Side-chain chemistry at a mixed phosphatase surface: a helical minibinder, edit by edit

How does a small helical protein grip a surface that is greasy in the middle and charged around it? That is the problem posed by this target, a dual specificity protein phosphatase family protein from Heimdallarchaeum. Hydrophobic side chains must find hydrophobic partners, while each charged neighbor needs a suitable answer. Every structure and every effect on binding described here is computed, a judgment drawn from how a structure prediction model rates the interface, and none of it is measured.

Target sequence: MVVNFSWLIENEIAGSAFPHLKSDIDFYYSQGIRAMVTLTASKPQFMDRIEQLNINHLHLPIIDFSVPHDKDIYTYLNFIEQNLPKNPVLVHCYAGIGRTGTMLALYLVWFKNLSGEDAINYVRHIRNPSIETLEQEDLVLSFANNINYHREAYKKYFN

Starting binder, 92 residues: SRTPEELDEDVMRMLQRLARRASAGDEAADEAFEHLSQVLMGRLRRQIAALEASGRGRRELARLQRFLARIEELAEEAERAVRRYRRRHGLQ

In silico complex, binder last:
Amino acid sequence: MVVNFSWLIENEIAGSAFPHLKSDIDFYYSQGIRAMVTLTASKPQFMDRIEQLNINHLHLPIIDFSVPHDKDIYTYLNFIEQNLPKNPVLVHCYAGIGRTGTMLALYLVWFKNLSGEDAINYVRHIRNPSIETLEQEDLVLSFANNINYHREAYKKYFN
Amino acid sequence: SRTPEELDEDVMRMLQRLARRASAGDEAADEAFEHLSQVLMGRLRRQIAALEASGRGRRELARLQRFLARIEELAEEAERAVRRYRRRHGLQ
């Protein structure tokens, strides 16, 4: 069982700590996970198992205690759009708290139209603790406050 | 550090904001409200069942039961308000 695994939204999107073991990958699969986002500098050690199970994988390194750049956010959101609803998504960093929580809040802003404050509060309610730094909070708030700019930038980035 | 009750209130305010938007014809807010309220109620029912089975955590159990009841009431109110909006605007 992977440390700190739980669904933000059942059968849709989940968070966890870093999967250190081959059996951690098998655990994800057993939970219905079919897509993964890795936020750490290094990919999981068992990429062969991930590929064998046909789990779609996005490696999107974010410096610990820091925030994604806009292009990273758009890549992440596009990966999710290509996978949901068919392929439930797992997002992980090292502890499954700071970077993972930030990306899960961005998911809620983008796909559920929540304000930044509501997205942060929801992630923290479901997955306590989540989102570690003021910079991470400010990123989510700013992204939501400028959502129309980001929707237009996203379109340009992919089209 | 925020108490569990303060976190519950944050979530209730979020749901209330979605419900108000839905009642004014915002279809995306209506979909988000319906989805997130169902997810939350399901989670709460599972937590309540686990506490009932353990026989421990009476204060936590009472808190969760009140929170669930509030979400259930809000969901019923929101459903009625959305139906009223649709009738007034000929949307069936």

On the target, Ile9, Leu108, Leu114, Tyr122 and Ile126 offer hydrophobic surface. Around them lie Glu10, Lys112, Asp118, Arg124 and His125, with the polar Asn113, Asn121 and Asn128. The binder meets this site mostly with helices 1 and 2, while Phe67 on helix 3 reaches His125. The starting design is the first reference, and each design below is compared with the reference of the moment.

1. Upon M14E/V39L, the complex with the target is predicted to form less readily, so the reference stays. In the reference, the binder's Met14, on helix 1, lies against the target's Leu114, Asp118 and Tyr122, and Val39, on helix 2, against Ile9. The model gives no trustworthy placement for either new side chain. One plausible reason is charge: Glu14 brings a negative group toward the negative Asp118. The part played by V39L remains unknown.

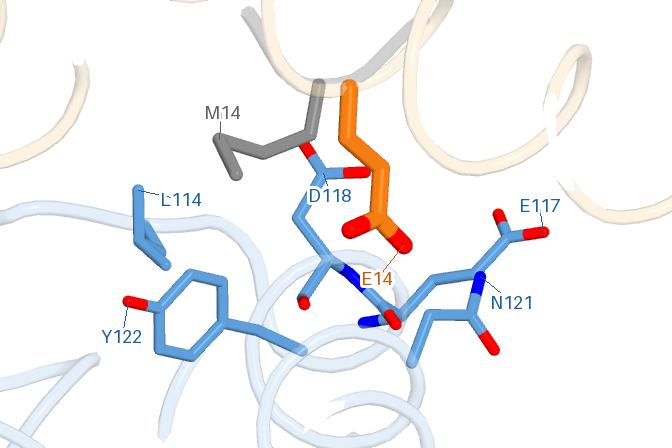
Close-up of M14E laid onto the earlier design's pose, with the old side chain gray, the new one orange and the target's Leu114, Glu117, Asp118, Asn121 and Tyr122 blue. These views use one predicted model apiece and draw its polar contacts as dashes; only those that persist from model to model count as bonds in the text.

2. Relative to the reference, L7Q/L36F is predicted to bind worse, and it is set aside. Leu7, on helix 1, only grazes the target's His125. Leu36, on helix 2, is more engaged, resting on Leu114 and Tyr122. Neither replacement is placed with confidence. Phe36 is bulkier than leucine and may fit less easily here, but Gln7 changes at the same time, so the two effects can't be separated.

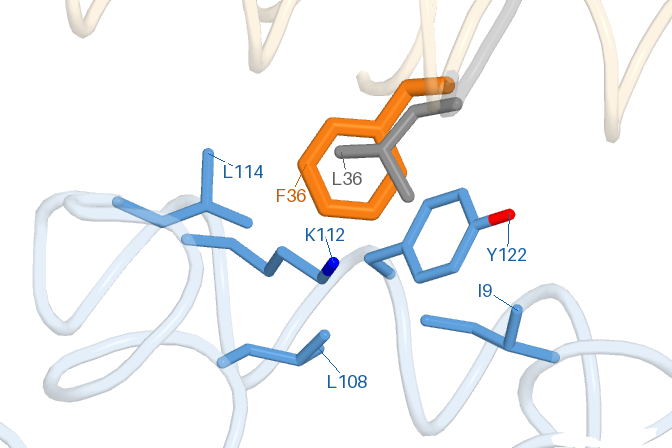
Close-up of L36F with the target's Ile9, Leu108, Lys112, Leu114 and Tyr122.

3. So here's the deal with the D10K/L36V variant: it is predicted to bind the target much worse, and the reference is unchanged. Asp10, on helix 1, sits against the target's Asn121, and Leu36 covers Leu114 and Tyr122. The model can't settle either new residue. Valine is smaller than leucine, so it may cover less of that hydrophobic pair. D10K also swaps a negative charge for a positive one, and its share of the loss is unclear.

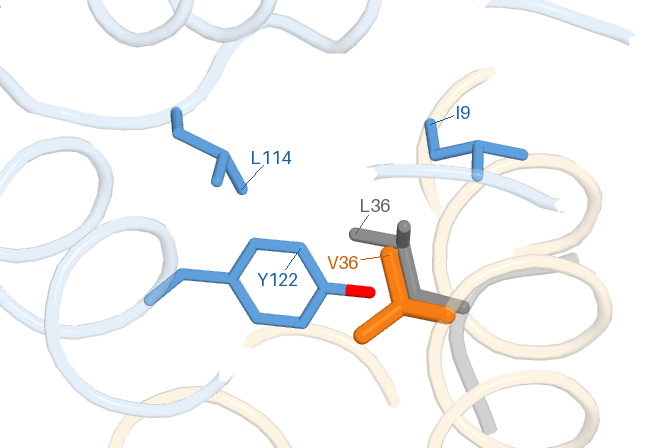
Close-up of L36V with the target's Ile9, Leu114 and Tyr122.

4. If A32Q/H35F/R43K is engineered into this binder, the target is expected to find it a far looser partner, and the reference holds. All three positions are on helix 2. Ala32 makes slight contact with the target's Lys112; His35 lies against Ile9 and Lys112 and hydrogen-bonds to Glu12; Arg43 lies against Ile126 and hydrogen-bonds to its backbone. No reliable pose emerges for the replacements. With three changes at once, the contacts can't say which one matters.

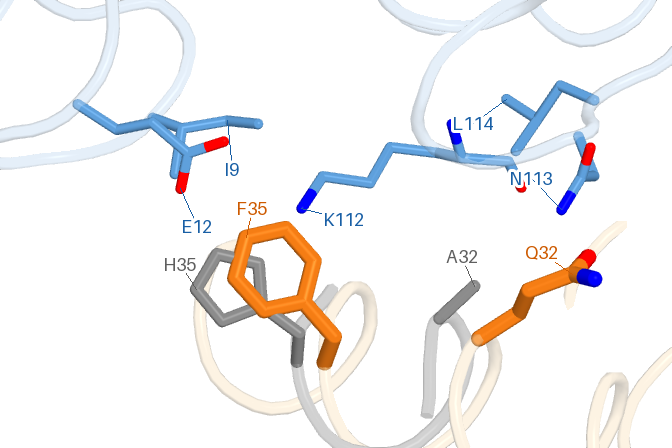
Close-up of H35F and A32Q with the target's Ile9, Glu12, Lys112, Asn113 and Leu114.

5. Should the binder carry D8K/D10N/V39E, its affinity for the target is predicted to rise sharply, and this design becomes the new reference. Asp8 gives up a hydrogen bond to the target's His125, and Lys8 merely brushes that residue. Asn10 keeps its predecessor's contact with Asn121. Glu39 still lies against Ile9 and adds a hydrogen bond to the backbone of Glu10, something valine's side chain cannot do. That bond may help, even with the like charge of Glu10 close by. Leu7 also gains contact with Arg124 and His125. The three edits share the credit.

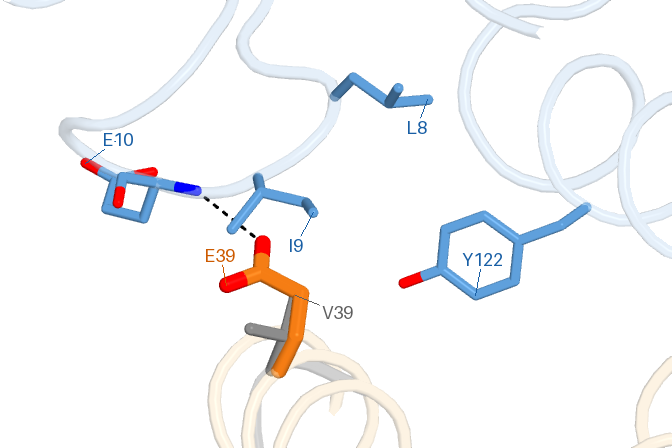
Close-up of V39E with the target's Leu8, Ile9, Glu10 and Tyr122.

6. Upon K8R/M14A/R43Q, the complex with the target is predicted to form far less readily, so the reference is kept. Arg8 grazes His125 just as Lys8 does. Met14 touches Leu114, Asp118 and Tyr122, whereas Ala14 keeps only Asp118. Arg43 hydrogen-bonds to the backbone of the target's Trp7 and Leu8; Gln43 keeps the Trp7 bond and the contact with Ile126. The small alanine probably leaves hydrophobic surface uncovered, though the other edits may contribute.

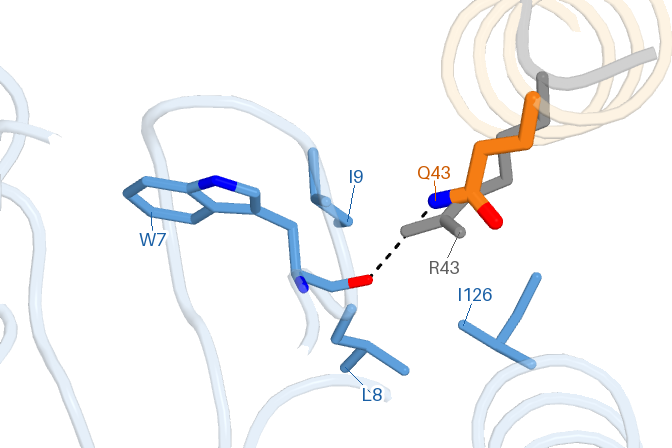
Close-up of R43Q with the target's Trp7, Leu8, Ile9 and Ile126.

7. Relative to the reference, E39R/L40N is predicted to bind much worse, and it goes no further. Glu39 lies against Ile9 and hydrogen-bonds to the backbone of Glu10, while its neighbor Leu40 rests on the target's Tyr122. Neither new side chain is placed reliably. Asn40 is polar where leucine was hydrophobic, a likely poor match for the ring of Tyr122. Arg39 might be expected to suit the negative Glu10, so simple charge pairing doesn't explain this result.

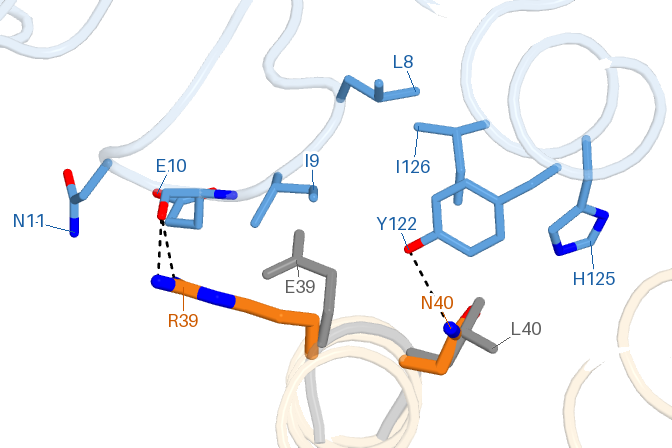
Close-up of E39R and L40N with the target's Leu8, Ile9, Glu10, Asn11, Tyr122, His125 and Ile126.

8. So here's the deal with the H35F/R43N variant: it is predicted to bind the target better, and it becomes the reference. His35 makes a hydrogen bond to the target's Lys112; Phe35 replaces it with contacts to Ile9, Leu108 and Lys112. Asn43 loses the backbone hydrogen bonds of Arg43 but stays against Ile126. An aromatic ring probably suits the hydrophobic Ile9 and Leu108, though the two edits aren't separated. Glu39 now reaches Tyr122, while Leu18 loses Leu114.

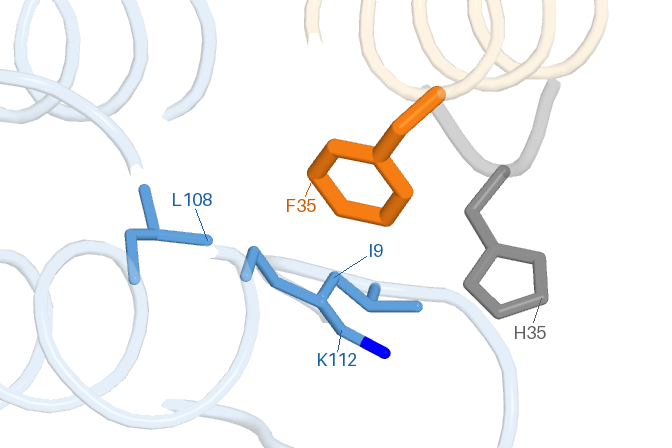
Close-up of H35F with the target's Ile9, Leu108 and Lys112.

9. If L36F/E39K/N43G is engineered into this binder, the target is expected to find it a much looser partner, and the reference remains. Phe36 keeps Leu114 and Tyr122 and adds Leu108 and Lys112, so more contact at one position doesn't rescue the design. Lys39 has only light contact with Ile9, Glu10 and Tyr122, where Glu39 rests on Tyr122. Gly43 has no side chain to hold Ile126, a probable part of the loss.

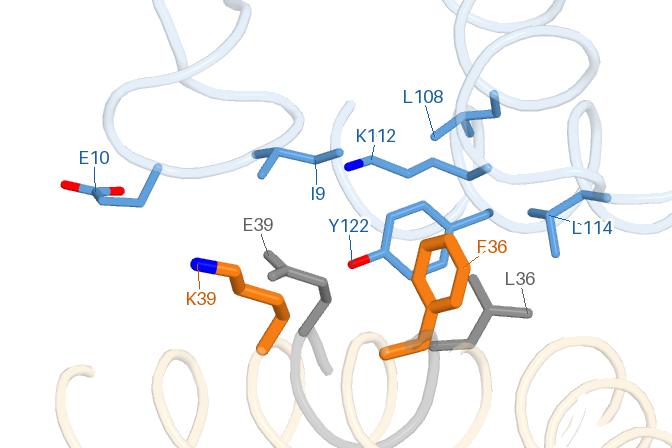
Close-up of L36F and E39K with the target's Ile9, Glu10, Leu108, Lys112, Leu114 and Tyr122.

10. Should the binder carry A32V/L40Y, its affinity for the target is predicted to hold about steady, and the reference is not replaced. Val32 lightly touches Lys112, Asn113 and Leu114, where Ala32 touches only Leu114. Leu40 lies against Tyr122 and His125; Tyr40 gives up Tyr122, but contacts Ile126 and hydrogen-bonds to His125. These gains and losses may roughly cancel, along with small shifts elsewhere.

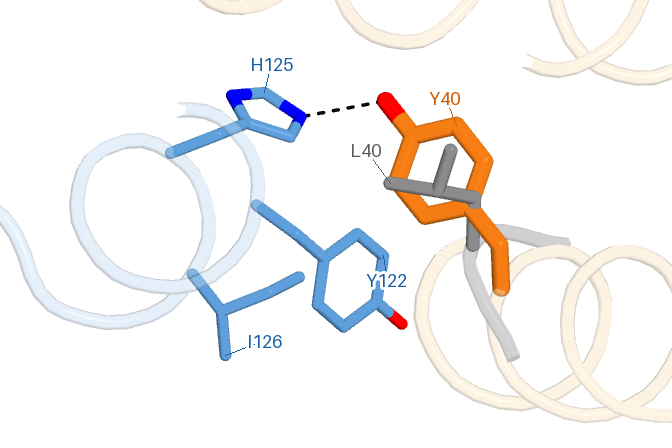
Close-up of L40Y with the target's Tyr122, His125 and Ile126.

11. Upon A32Q/L40I, the complex with the target is predicted to form more readily, and this design is the new reference. Gln32 rests on Leu114 and hydrogen-bonds to the backbone of Asn113, which alanine's side chain cannot do; that is a plausible source of the gain. Ile40, still hydrophobic, keeps leucine's contacts with Tyr122 and His125. Since both edits arrive together, neither can claim the result alone.

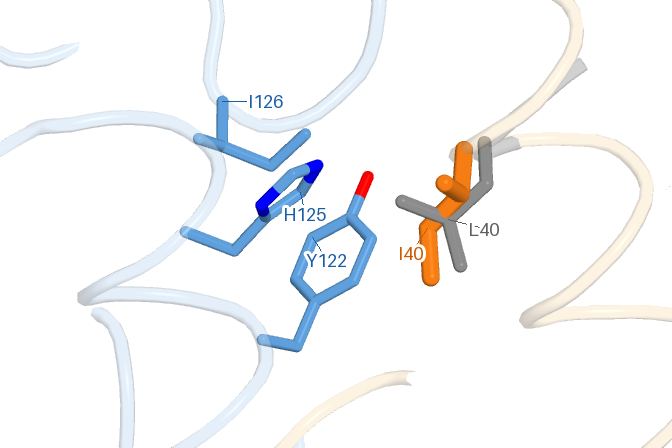
Close-up of L40I with the target's Tyr122, His125 and Ile126.

12. Relative to the reference, R17Y/F35M is predicted to bind much worse, and it is dropped. Arg17, on helix 1, forms a salt bridge with the target's Asp118, and Phe35 covers Ile9, Leu108 and Lys112. The model is not confident of where Tyr17 or Met35 goes. Tyrosine lacks arginine's positive charge, so the loss of that ionic pair is a likely cost. Whether methionine also hurts can't be told from this pair.

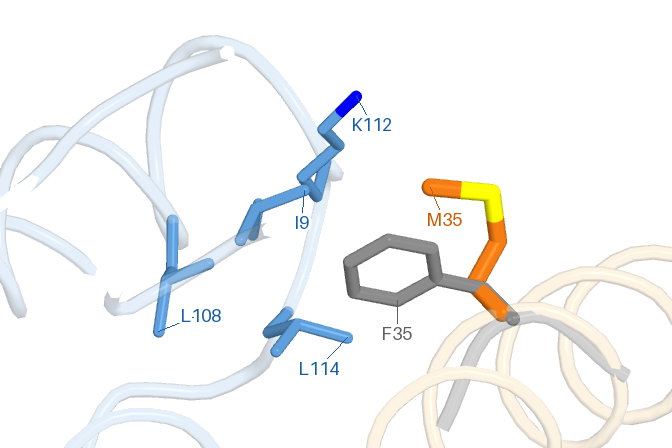
Close-up of F35M laid onto the earlier design's pose, with the target's Ile9, Leu108, Lys112 and Leu114.

13. So here's the deal with the R2V/E39R/R46D variant: it is predicted to bind the target much worse, and the reference stands. Arg2 sits near the target's Arg124, a like charge; Val2 removes that clash but barely meets the residue. Arg39 keeps Glu39's contact with Tyr122. Arg46, on helix 2, forms a salt bridge with Glu10, and Asp46 has no steady contact at all. Putting a negative charge opposite the negative Glu10 is the likeliest harm, though the edits are not tested singly.

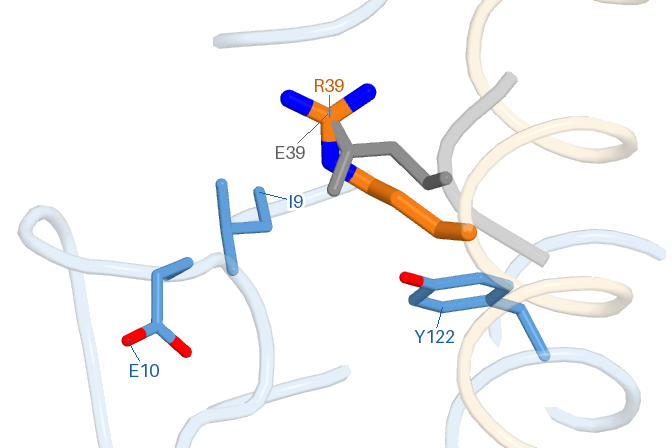
Close-up of E39R with the target's Ile9, Glu10 and Tyr122.

14. If N10D/M14I/R46K is engineered into this binder, the target is expected to find it a far looser partner, so the reference is retained. Asn10 grazes Asn121, Met14 lies against Asp118, and Arg46 pairs with Glu10. None of the three replacements has a dependable pose. Lys46 keeps the positive charge and Ile14 stays hydrophobic, so the contacts leave the size of this drop unexplained.

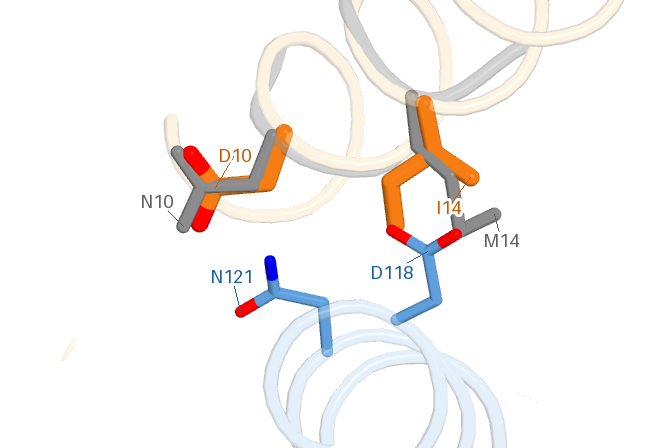
Close-up of M14I and N10D with the target's Asp118 and Asn121.

15. Should the binder carry L7F/N43S, its affinity for the target is predicted to fall steeply, and the reference is untouched. Phe7 keeps Leu7's contacts with Arg124 and Asn128, so that swap looks harmless on contacts alone. Ser43 only skims Ile126, where Asn43 rests firmly. Serine is smaller than asparagine, which may account for the weaker touch. Arg46 also no longer rests against Glu10.

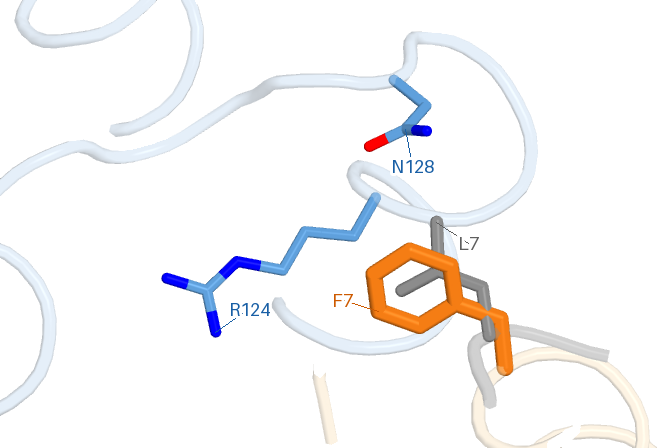
Close-up of L7F with the target's Arg124 and Asn128.

16. Upon L7Q/K8S, the complex with the target is predicted to form less readily, and the reference is kept. Leu7 rests on Arg124 and Asn128; Gln7 makes only faint contact with Asn121, Arg124 and His125. Lys8 brushes His125, and Ser8 has no lasting contact. The polar glutamine probably gives up useful hydrophobic packing. The backbone of Asn10 gains a hydrogen bond to Asn121, but this doesn't offset the loss.

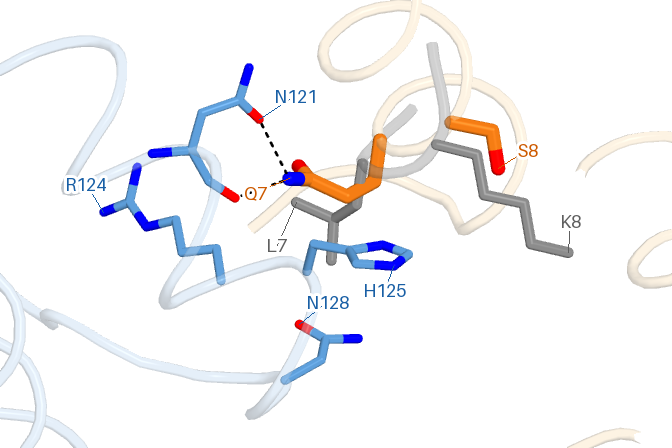
Close-up of L7Q and K8S with the target's Asn121, Arg124, His125 and Asn128.

The best design overall is therefore the one carrying D8K/D10N/A32Q/H35F/V39E/L40I/R43N. It is predicted to bind far better than the starting design.

Final binder: SRTPEELKENVMRMLQRLARRASAGDEAADEQFEFLSQEIMGNLRRQIAALEASGRGRRELARLQRFLARIEELAEEAERAVRRYRRRHGLQ

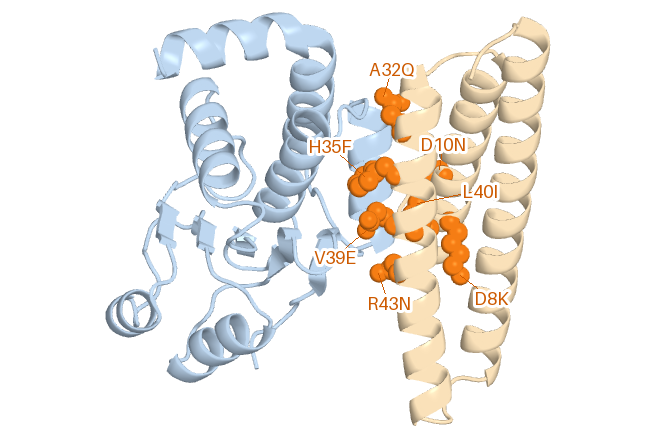
The whole final complex, with the target pale blue, the binder pale orange, and the side chains that differ from the start shown as orange spheres.

What does this target want from a binder? The predictions favor a hydrophobic core on helix 2. Position 36 carries leucine against Leu114 and Tyr122; designs with phenylalanine or valine there are all predicted to fare worse, though always alongside other edits. Position 40 favors an aliphatic side chain against Tyr122 and His125: isoleucine appears in a predicted gain, tyrosine in a draw and asparagine in a loss. Position 35 favors phenylalanine over Ile9 and Leu108, but with a caution, since H35F and A32Q both also appear in an early failure.

Around that core, polar groups need matching. Arg17 answers Asp118 and Arg46 answers Glu10, and every design that alters either one is predicted to do worse. Gln32 can bond to the backbone of Asn113. Asn43 suits Ile126 better, it seems, than glycine or serine. Glutamate at 39 is favored over arginine and lysine despite nearby Glu10, a reminder that charge counting alone can mislead.

On helix 1, Met14 and Leu7 are best left alone: glutamate, alanine and isoleucine at 14, and glutamine and phenylalanine at 7, appear only in losing designs. Lys8 and Asn10 belong to the best design, but their separate value is unproven. Avoid, above all, negative charge facing Glu10 from position 46, small residues where hydrophobic cover is needed, and polar ones in the greasy center. Because no edit was tried alone, each of these lessons is a lead to test, not a settled rule.